The target is phosphoenolpyruvate--glycerone phosphotransferase.

Target sequence: MDTGDSTVGIVLVSHSRKLAEGLRDLVAQLGSAGGRVFCAGGTDDDGIGTSYDRVSEAVAAADAGAGVVVLPDIGSAVLTARMVLEDLDRADALVVDAPFVEGAVAAAVTAATGGALSAVAEAAREARGQPKFPS

Starting minibinder: EDFLVRVYKNALRRAIRRDVKDEDDRDRLLRALENAKNLREVQIFKHKFIRYKPKEIKKLVKELEDIFN

Predicted structure:
């Protein structure tokens, strides 16, 4: 349908399927409707790890023509996401170095207000500067 | 909540600067946005802003100013 085809897609890559899905659900509640958030977590048998195929499929699903921002949680999720995007070799699919939770929220809210790929990526990166301890 | 308020305000500032061409309308919307104090208020601002029709921008500006004095 046409309503989401200009919105930047967001892919959450995690070692844990449950963690990625939980974050997607949190982002949906906090960022209100409109964000395109997709998950790639765990192995094919729900073990801990990261599946190249799941990440590749999530990136393809997230791509509505406005580009894709990929947010990995740690370690091999970062490496796997980078490999998938290197193989894809598209300028409009980016792995962003951002805090997993805070970056996902920032990316989703920015995408939901119509932000372009660069704005969504920058919003996610800016979450690194947000303190967890309120002053 | 302070994090979420900042995230919403940043996203909405970008959107206002991108979409609102008239300088006075843009400045008024930006000031109203800065007066939003909490998550509920920025979400109300977002809801009204993303749903407005461009030809009704003056009505939107007045409405948001009235809410966020």
């Amino acid at each position: 349908m046409d309503t989401g085809d200009s919105t930047v897609g967001i892919v959450l890559v995690s070692h844990s399927r449950k963690l990625a899905e939980g974050l997607r659900d949190l982002v949906a509640q906090l960022g209100s409707a409109g964000g395109r958030v997709f998950c790639a977590g765990g192995t094919d048998d729900d073990g801990i790890g990261t599946s190249y195929d799941r990440v590749s499929e999530a990136v393809a699903a997230a791509d509505a023509g406005a580009g894709v921002v990929v947010l990995p949680d740690i370690g091999s999720a970062v490496l796997t996401a980078r490999m998938v995007l290197e193989d894809l070799d598209r300028a409009d699919a980016l792995v962003v170095d951002a805090p997993f939770v805070e970056g996902a929220v920032a990316a989703a809210v920015t995408a939901a207000t119509g932000g372009a790929l660069s704005a969504v990526a920058e919003a996610a990166r800016e979450a690194r500067g947000q303190p967890k301890f309120p002053s | 909540e302070d994090f979420l308020v900042r995230v919403y305000k940043n996203a909405l500032r970008r959107a206002i600067r991108r979409d609102v061409k008239d300088e006075d309308d843009r400045d008024r919307l930006l000031r109203a946005l800065e007066n939003a104090k909490n998550l509920r208020e920025v979400q109300i601002f977002k809801h009204k802003f993303i749903r407005y029709k461009p030809k009704e921008i003056k009505k939107l500006v007045k409405e948001l100013e009235d809410i966020f004095n």

Every structure and effect on binding described here comes from computation, not experiment.

## R14Y

What happens when Arg14, in the binder's first helix, becomes tyrosine?

Result: The variant is predicted to bind worse than the starting design. Arg14 forms a salt bridge with target Glu126, and a neutral tyrosine cannot supply that charge pairing, which probably explains the loss.

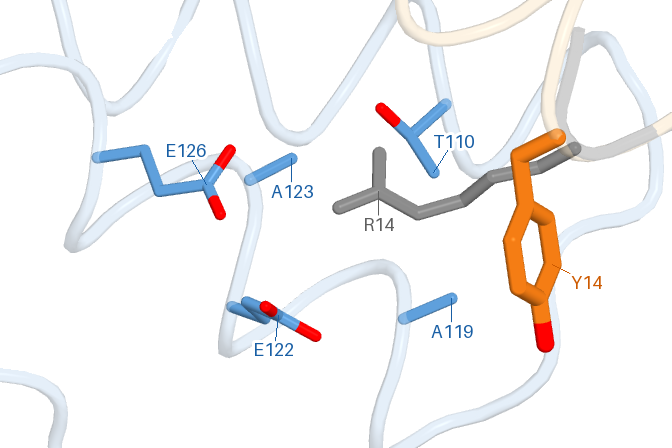
R14Y near target Glu122 and Glu126, with the old side chain gray, the new one orange and target residues blue. In every panel, a dashed line is a polar contact in that particular model; only those that persist from model to model count as bonds in the text.

## A11E + R18E

How do two glutamates fare in the first helix?

Result: Predicted binding is far worse. Binder Ala11 sits against target Val109 and Thr110, while Arg18 hydrogen-bonds to the backbone of target Thr113 and Gly114. Glutamate may crowd the first site and cannot donate those bonds at the second, but the two effects are not separated.

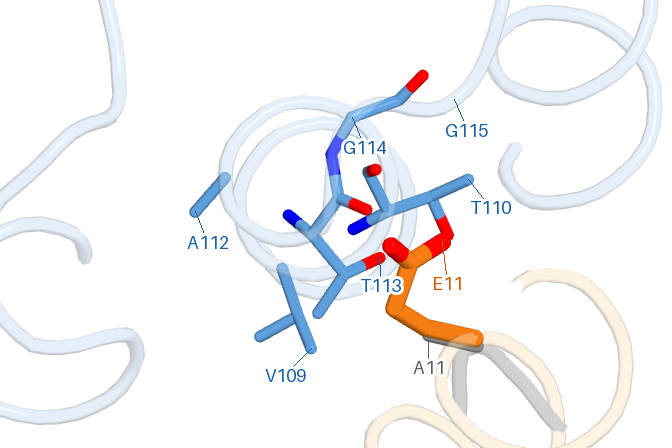
A11E laid onto the earlier design's pose, near target Val109, Thr110 and Thr113.

## V7L

What if Val7, in the same binder helix, grows by one carbon to leucine?

Result: This change is predicted to make binding worse. Valine nestles against Ala106 and Val109 on a target helix. Leucine is also hydrophobic, so the likely problem is its longer, differently branched shape.

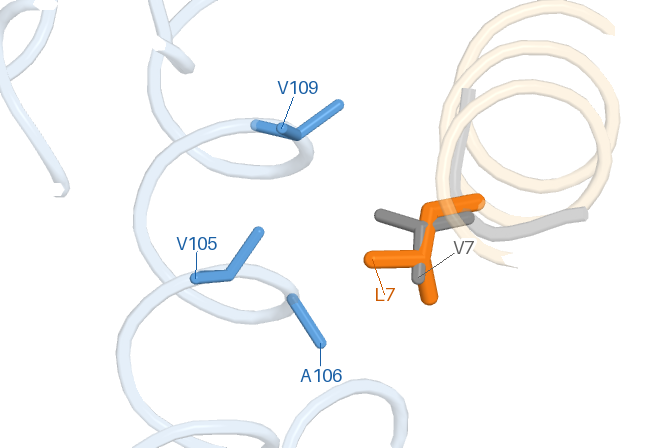
V7L beside target Val105, Ala106 and Val109.

## F3V

Can valine stand in for Phe3, near the start of the binder's first helix?

Result: The valine variant is predicted to bind worse. The phenylalanine ring touches target Glu102, Val105, Ala127 and Gln130, a spread that a short side chain probably cannot span.

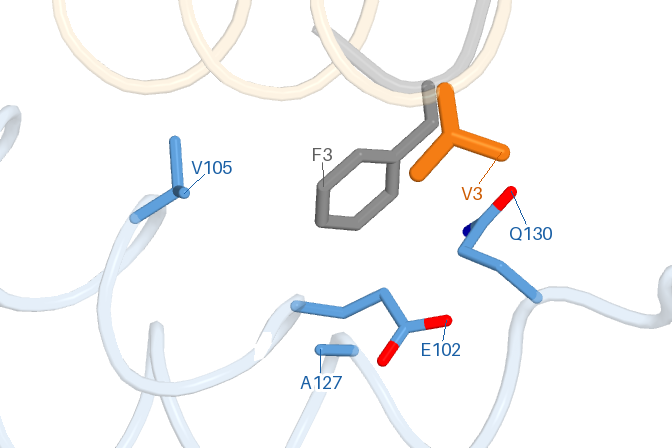
F3V with target Glu102, Val105, Ala127 and Gln130.

## Y8R + Q43L

What comes of pairing a new arginine in the first helix with a leucine in the third?

Result: Together they are predicted to bind far worse. Binder Tyr8 hydrogen-bonds to the backbone of target Leu30 and rests on target Val109, whereas binder Gln43 only grazes that leucine. Losing the ring is a plausible cause, though either change could contribute.

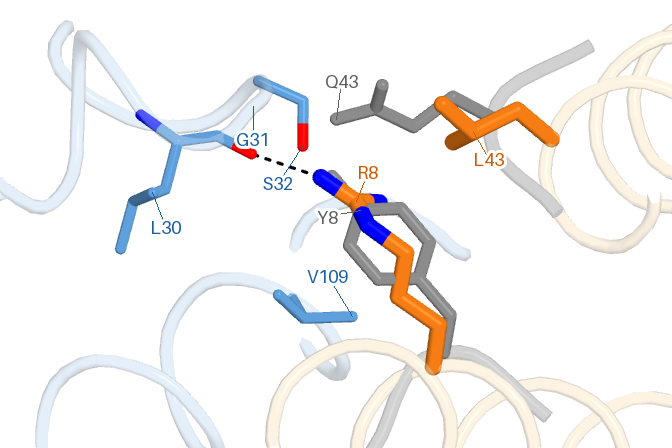
Y8R + Q43L near target Leu30, Gly31 and Val109.

## H47R

Does it matter whether binder position 47, in the third helix, holds histidine or arginine?

Result: Predicted binding is about the same. Neither side chain keeps a consistent hold on the target, which may explain the tolerance, although binder Phe3 loses touch with target Ala127. The starting design remains the running best.

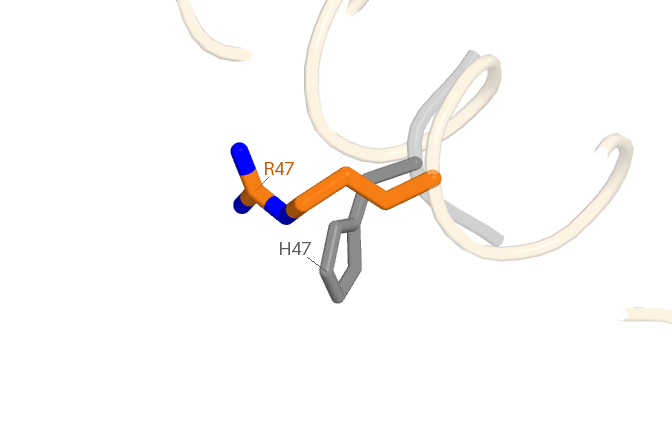
H47R, with no target residue close enough to be drawn.

## V7F

How does an aromatic ring do in place of binder Val7?

Result: The variant is predicted to bind far worse. As with leucine, the space against target Ala106 and Val109 seems too tight for the extra bulk, though there is no reliable model of where the ring goes.

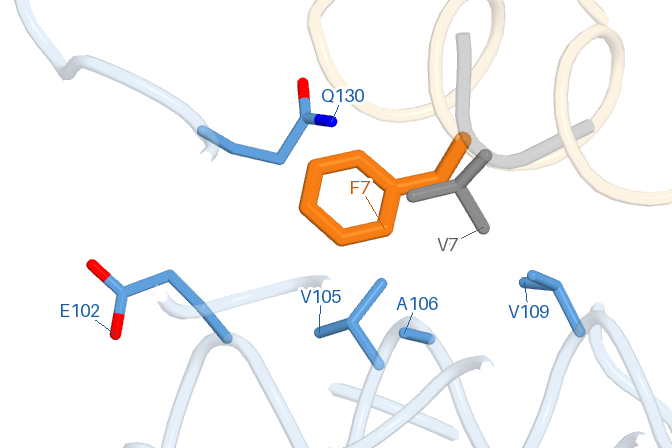
V7F near target Val105, Ala106 and Val109.

## Y8L + R18Q

What if the first helix takes leucine at position 8 and glutamine at 18?

Result: Binding is predicted to be worse. Leucine lacks the hydroxyl that tyrosine offers the backbone of target Leu30, and glutamine may be too short to reach target Thr113 and Gly114. Either could account for the decline.

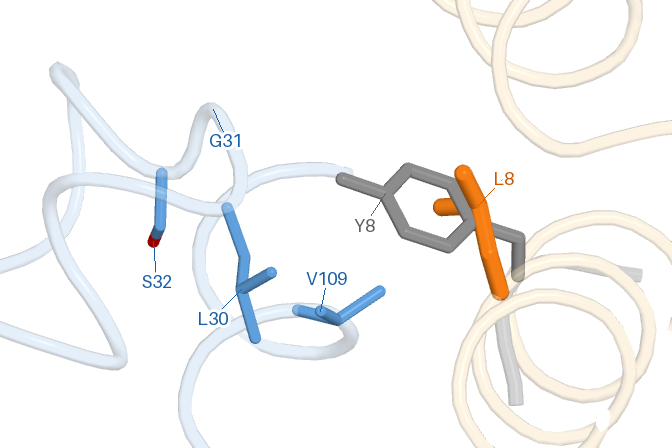
Y8L beside target Leu30, Gly31 and Val109.

## D2Y + N10Y

What do tyrosines do in the binder's opening loop and first helix?

Result: The pair is predicted to bind far worse. Binder Asp2 has no lasting target contact, and Asn10 only brushes target Glu126, so the original contacts do not explain a drop this large.

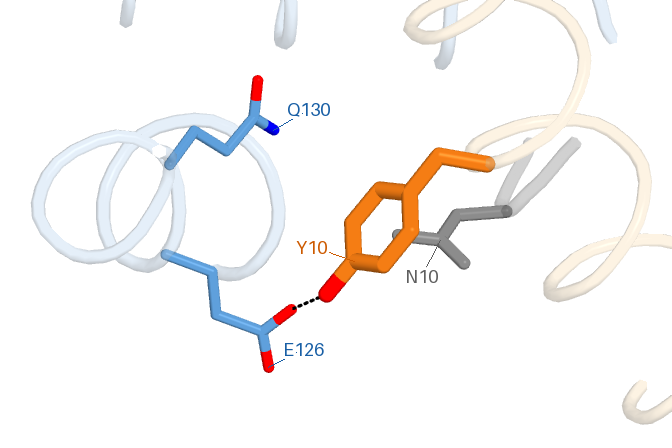
N10Y near target Glu126 and Gln130.

## F3L

Is leucine, which is larger than valine, a substitute for binder Phe3?

Result: It too is predicted to bind worse. With both aliphatic replacements falling short, the patch around target Glu102 and Gln130 appears to prefer a broad, flat ring.

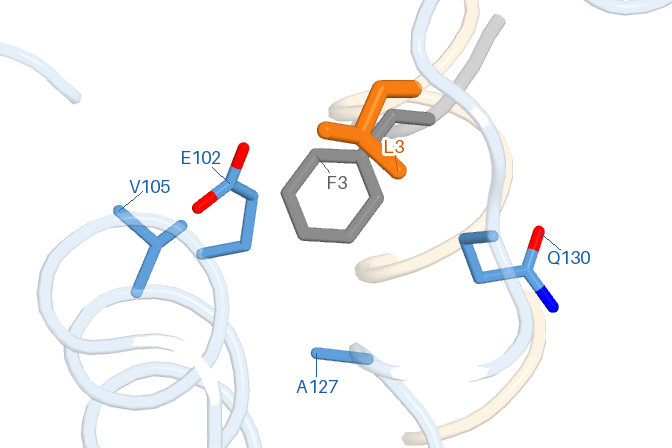
F3L with target Glu102, Val105, Ala127 and Gln130.

## R6L + V7Y

What happens when these neighbours in the first helix change together?

Result: The prediction is for worse binding. Leucine cannot reproduce the hydrogen bond from binder Arg6 to target Gln130, and tyrosine adds bulk near target Ala106 and Val109. Crowding would fit the other variants at position 7, but its share here is unknown.

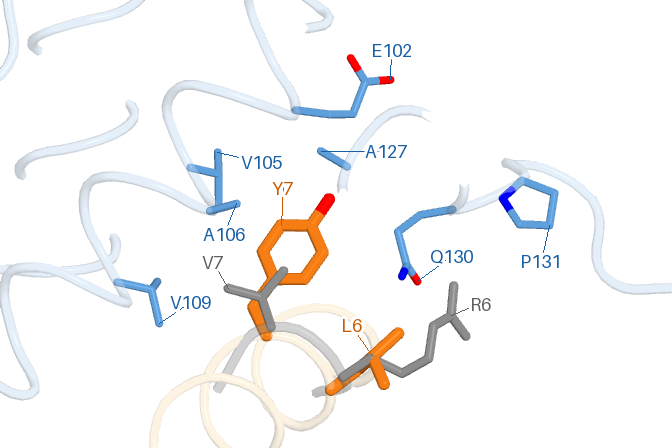
R6L + V7Y near target Ala106, Val109, Gln130 and Pro131.

## R18L

How does a hydrophobic leucine fare at binder position 18, late in the first helix?

Result: This variant is predicted to bind worse, leaving the starting design as the running best. Arginine lies against target Gly114 and hydrogen-bonds to the backbone there and at Thr113. Leucine could offer only packing, which suggests the polar bonds matter.

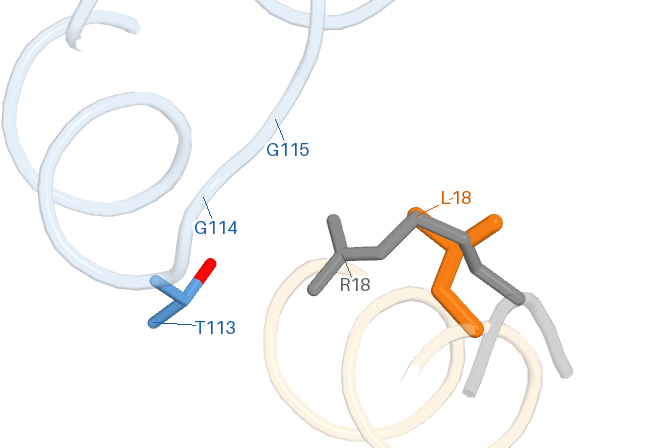
R18L beside target Thr113, Gly114 and Gly115.

## V42A + K46F

What if the third helix takes an alanine at 42 and a phenylalanine at 46?

Result: The variant is predicted to bind far better, and both changes carry forward into the new running best. Where binder Lys46 touches only target Thr113, Phe46 also reaches target Gly31, Val109 and Ala112. Position 42 makes no stable contact before or after, and binder Phe3 gives up target Val105. A ring covering this largely nonpolar patch is a plausible source of the gain, but neither change is tested alone.

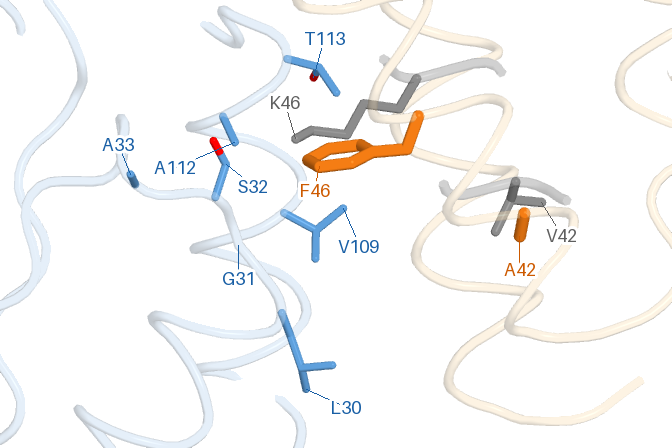
V42A + K46F near target Gly31, Val109, Ala112 and Thr113.

## Y8F + I50V

What follows from trimming a hydroxyl in the first helix and a carbon in the third?

Result: Predicted binding is essentially unchanged, and neither change is kept. Binder Phe8 loses the hydrogen bond but leans on target Leu30 and Val109, while Val50, like isoleucine, meets target Thr113. Binder Phe46 loses target Val109. Meanwhile, binder Gln43 picks up a bond to the backbone of target Leu30, possibly compensating for the missing hydroxyl.

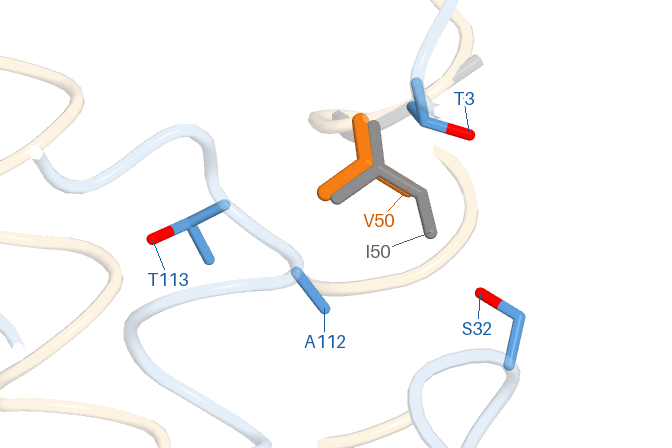
I50V near target Ala112 and Thr113.

## Y52A

What if Tyr52, in the loop after the binder's third helix, shrinks to alanine?

Result: This variant is predicted to bind better and becomes the running best. Tyrosine only skims target Met1 and Asp2, whereas Ala52 makes a backbone-to-backbone hydrogen bond with that aspartate. Binder Ile50 gains the same kind of bond, Lys53 forms a salt bridge with target Asp2, and binder Asp19 bonds to the backbone of target Met1. Binder Phe3 loses target Ala127. Removing the ring may let the target's N-terminus settle against the loop.

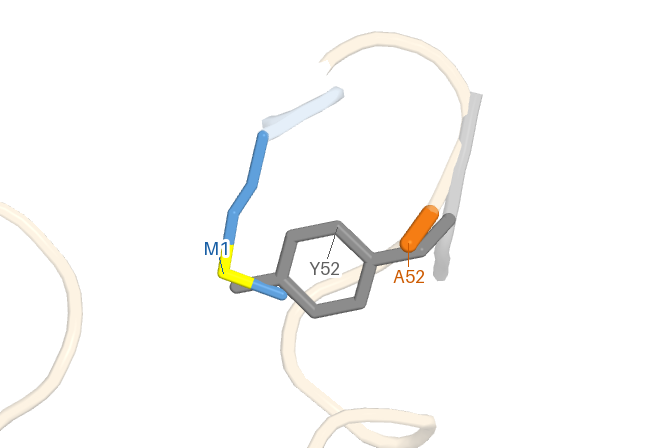
Y52A beside target Met1.

## I57V

Does shortening Ile57, in the binder's fourth helix, make a difference?

Result: The variant is predicted to bind about as well as the running best, which keeps isoleucine. Both side chains touch target Met1, so the extra carbon seems dispensable.

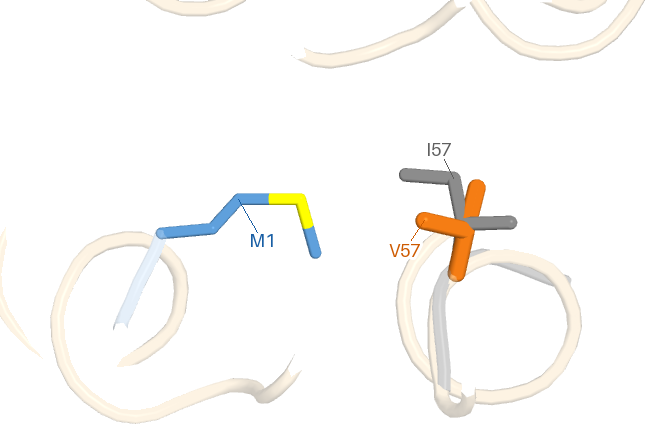
I57V beside target Met1.

## Y8K

Can lysine take the place of Tyr8 in the binder's first helix?

Result: Predicted binding is worse. Lysine keeps both the bond to the backbone of target Leu30 and the contact with target Val109, while target Val105 trades binder Val7 for Phe3. These contacts do not clearly explain the loss, though a flexible, charged chain may be costlier to bury than a ring.

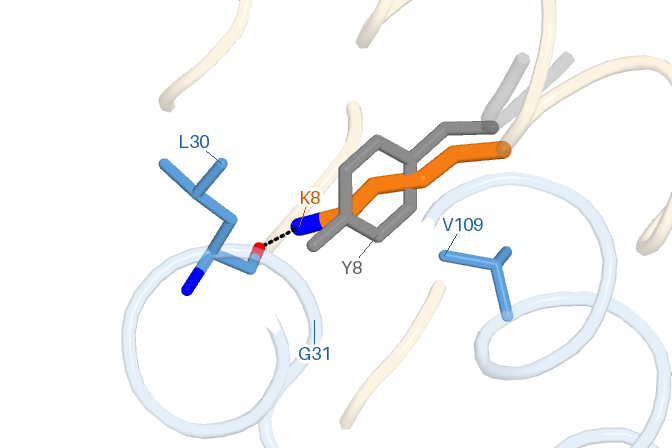
Y8K with target Leu30, Gly31 and Val109.

## P54N

What happens when asparagine replaces Pro54, in the loop before the binder's fourth helix?

Result: The variant is predicted to bind worse. Neither residue does more than graze the target's N-terminus, yet binder Asp19, Ile50 and Ala52 all lose their hydrogen bonds to it. Proline's rigidity probably holds the loop in a suitable shape.

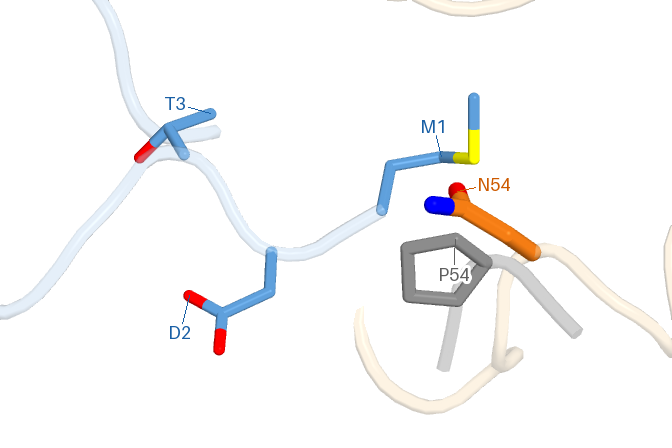
P54N near target Met1, Asp2 and Thr3.

## K53Y

How does tyrosine do in place of Lys53, in the same binder loop?

Result: Worse binding is predicted, so lysine stays. The salt bridge to target Asp2 disappears, and tyrosine finds no regular partner. The first helix gains some contacts, but binder Leu4 loses its packing against target Leu30, and Tyr8 its hydrogen bond. The missing charge pair is a likely contributor.

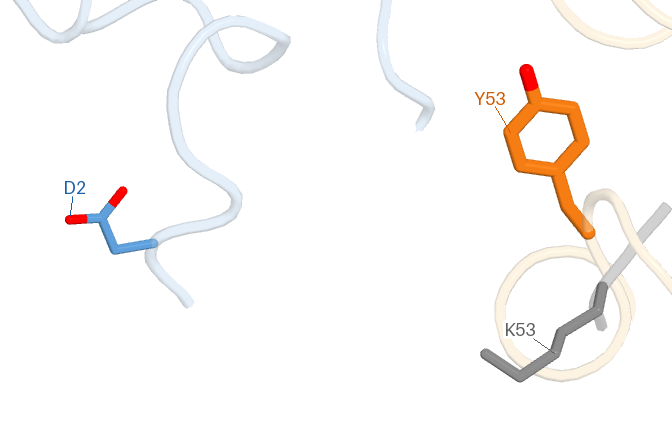
K53Y beside target Asp2.

## What this target wants

The best design overall carries V42A + K46F + Y52A and is predicted to bind far better than the start.

Final sequence: EDFLVRVYKNALRRAIRRDVKDEDDRDRLLRALENAKNLREAQIFFHKFIRAKPKEIKKLVKELEDIFN

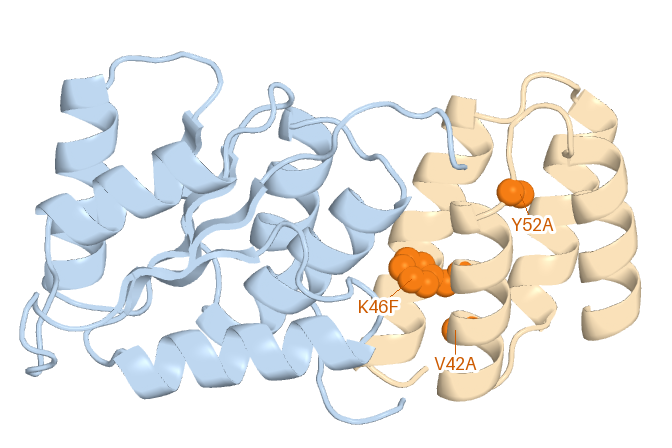
The final complex, with the target pale blue, the binder pale orange and side chains that differ from the start as orange spheres.

Along the binder's first helix, the predictions favor a ring at position 3, a compact valine at 7 and an aromatic residue at 8, against target Leu30 and Val109. Arginines suit positions 14 and 18, reaching target Glu126 and the backbone of Thr113 and Gly114. Binder Arg6 and Ala11 also look worth keeping, though each changes only as part of a pair.

Further along, they favor phenylalanine at binder position 46, tested alongside alanine at 42. The target's N-terminus is best met by a binder loop with a small residue at 52, a positive charge at 53 and proline at 54.

They weigh against extra bulk at 7, smaller aliphatic residues at 3, positive charge at 8, and trading away either salt bridge for an aromatic ring.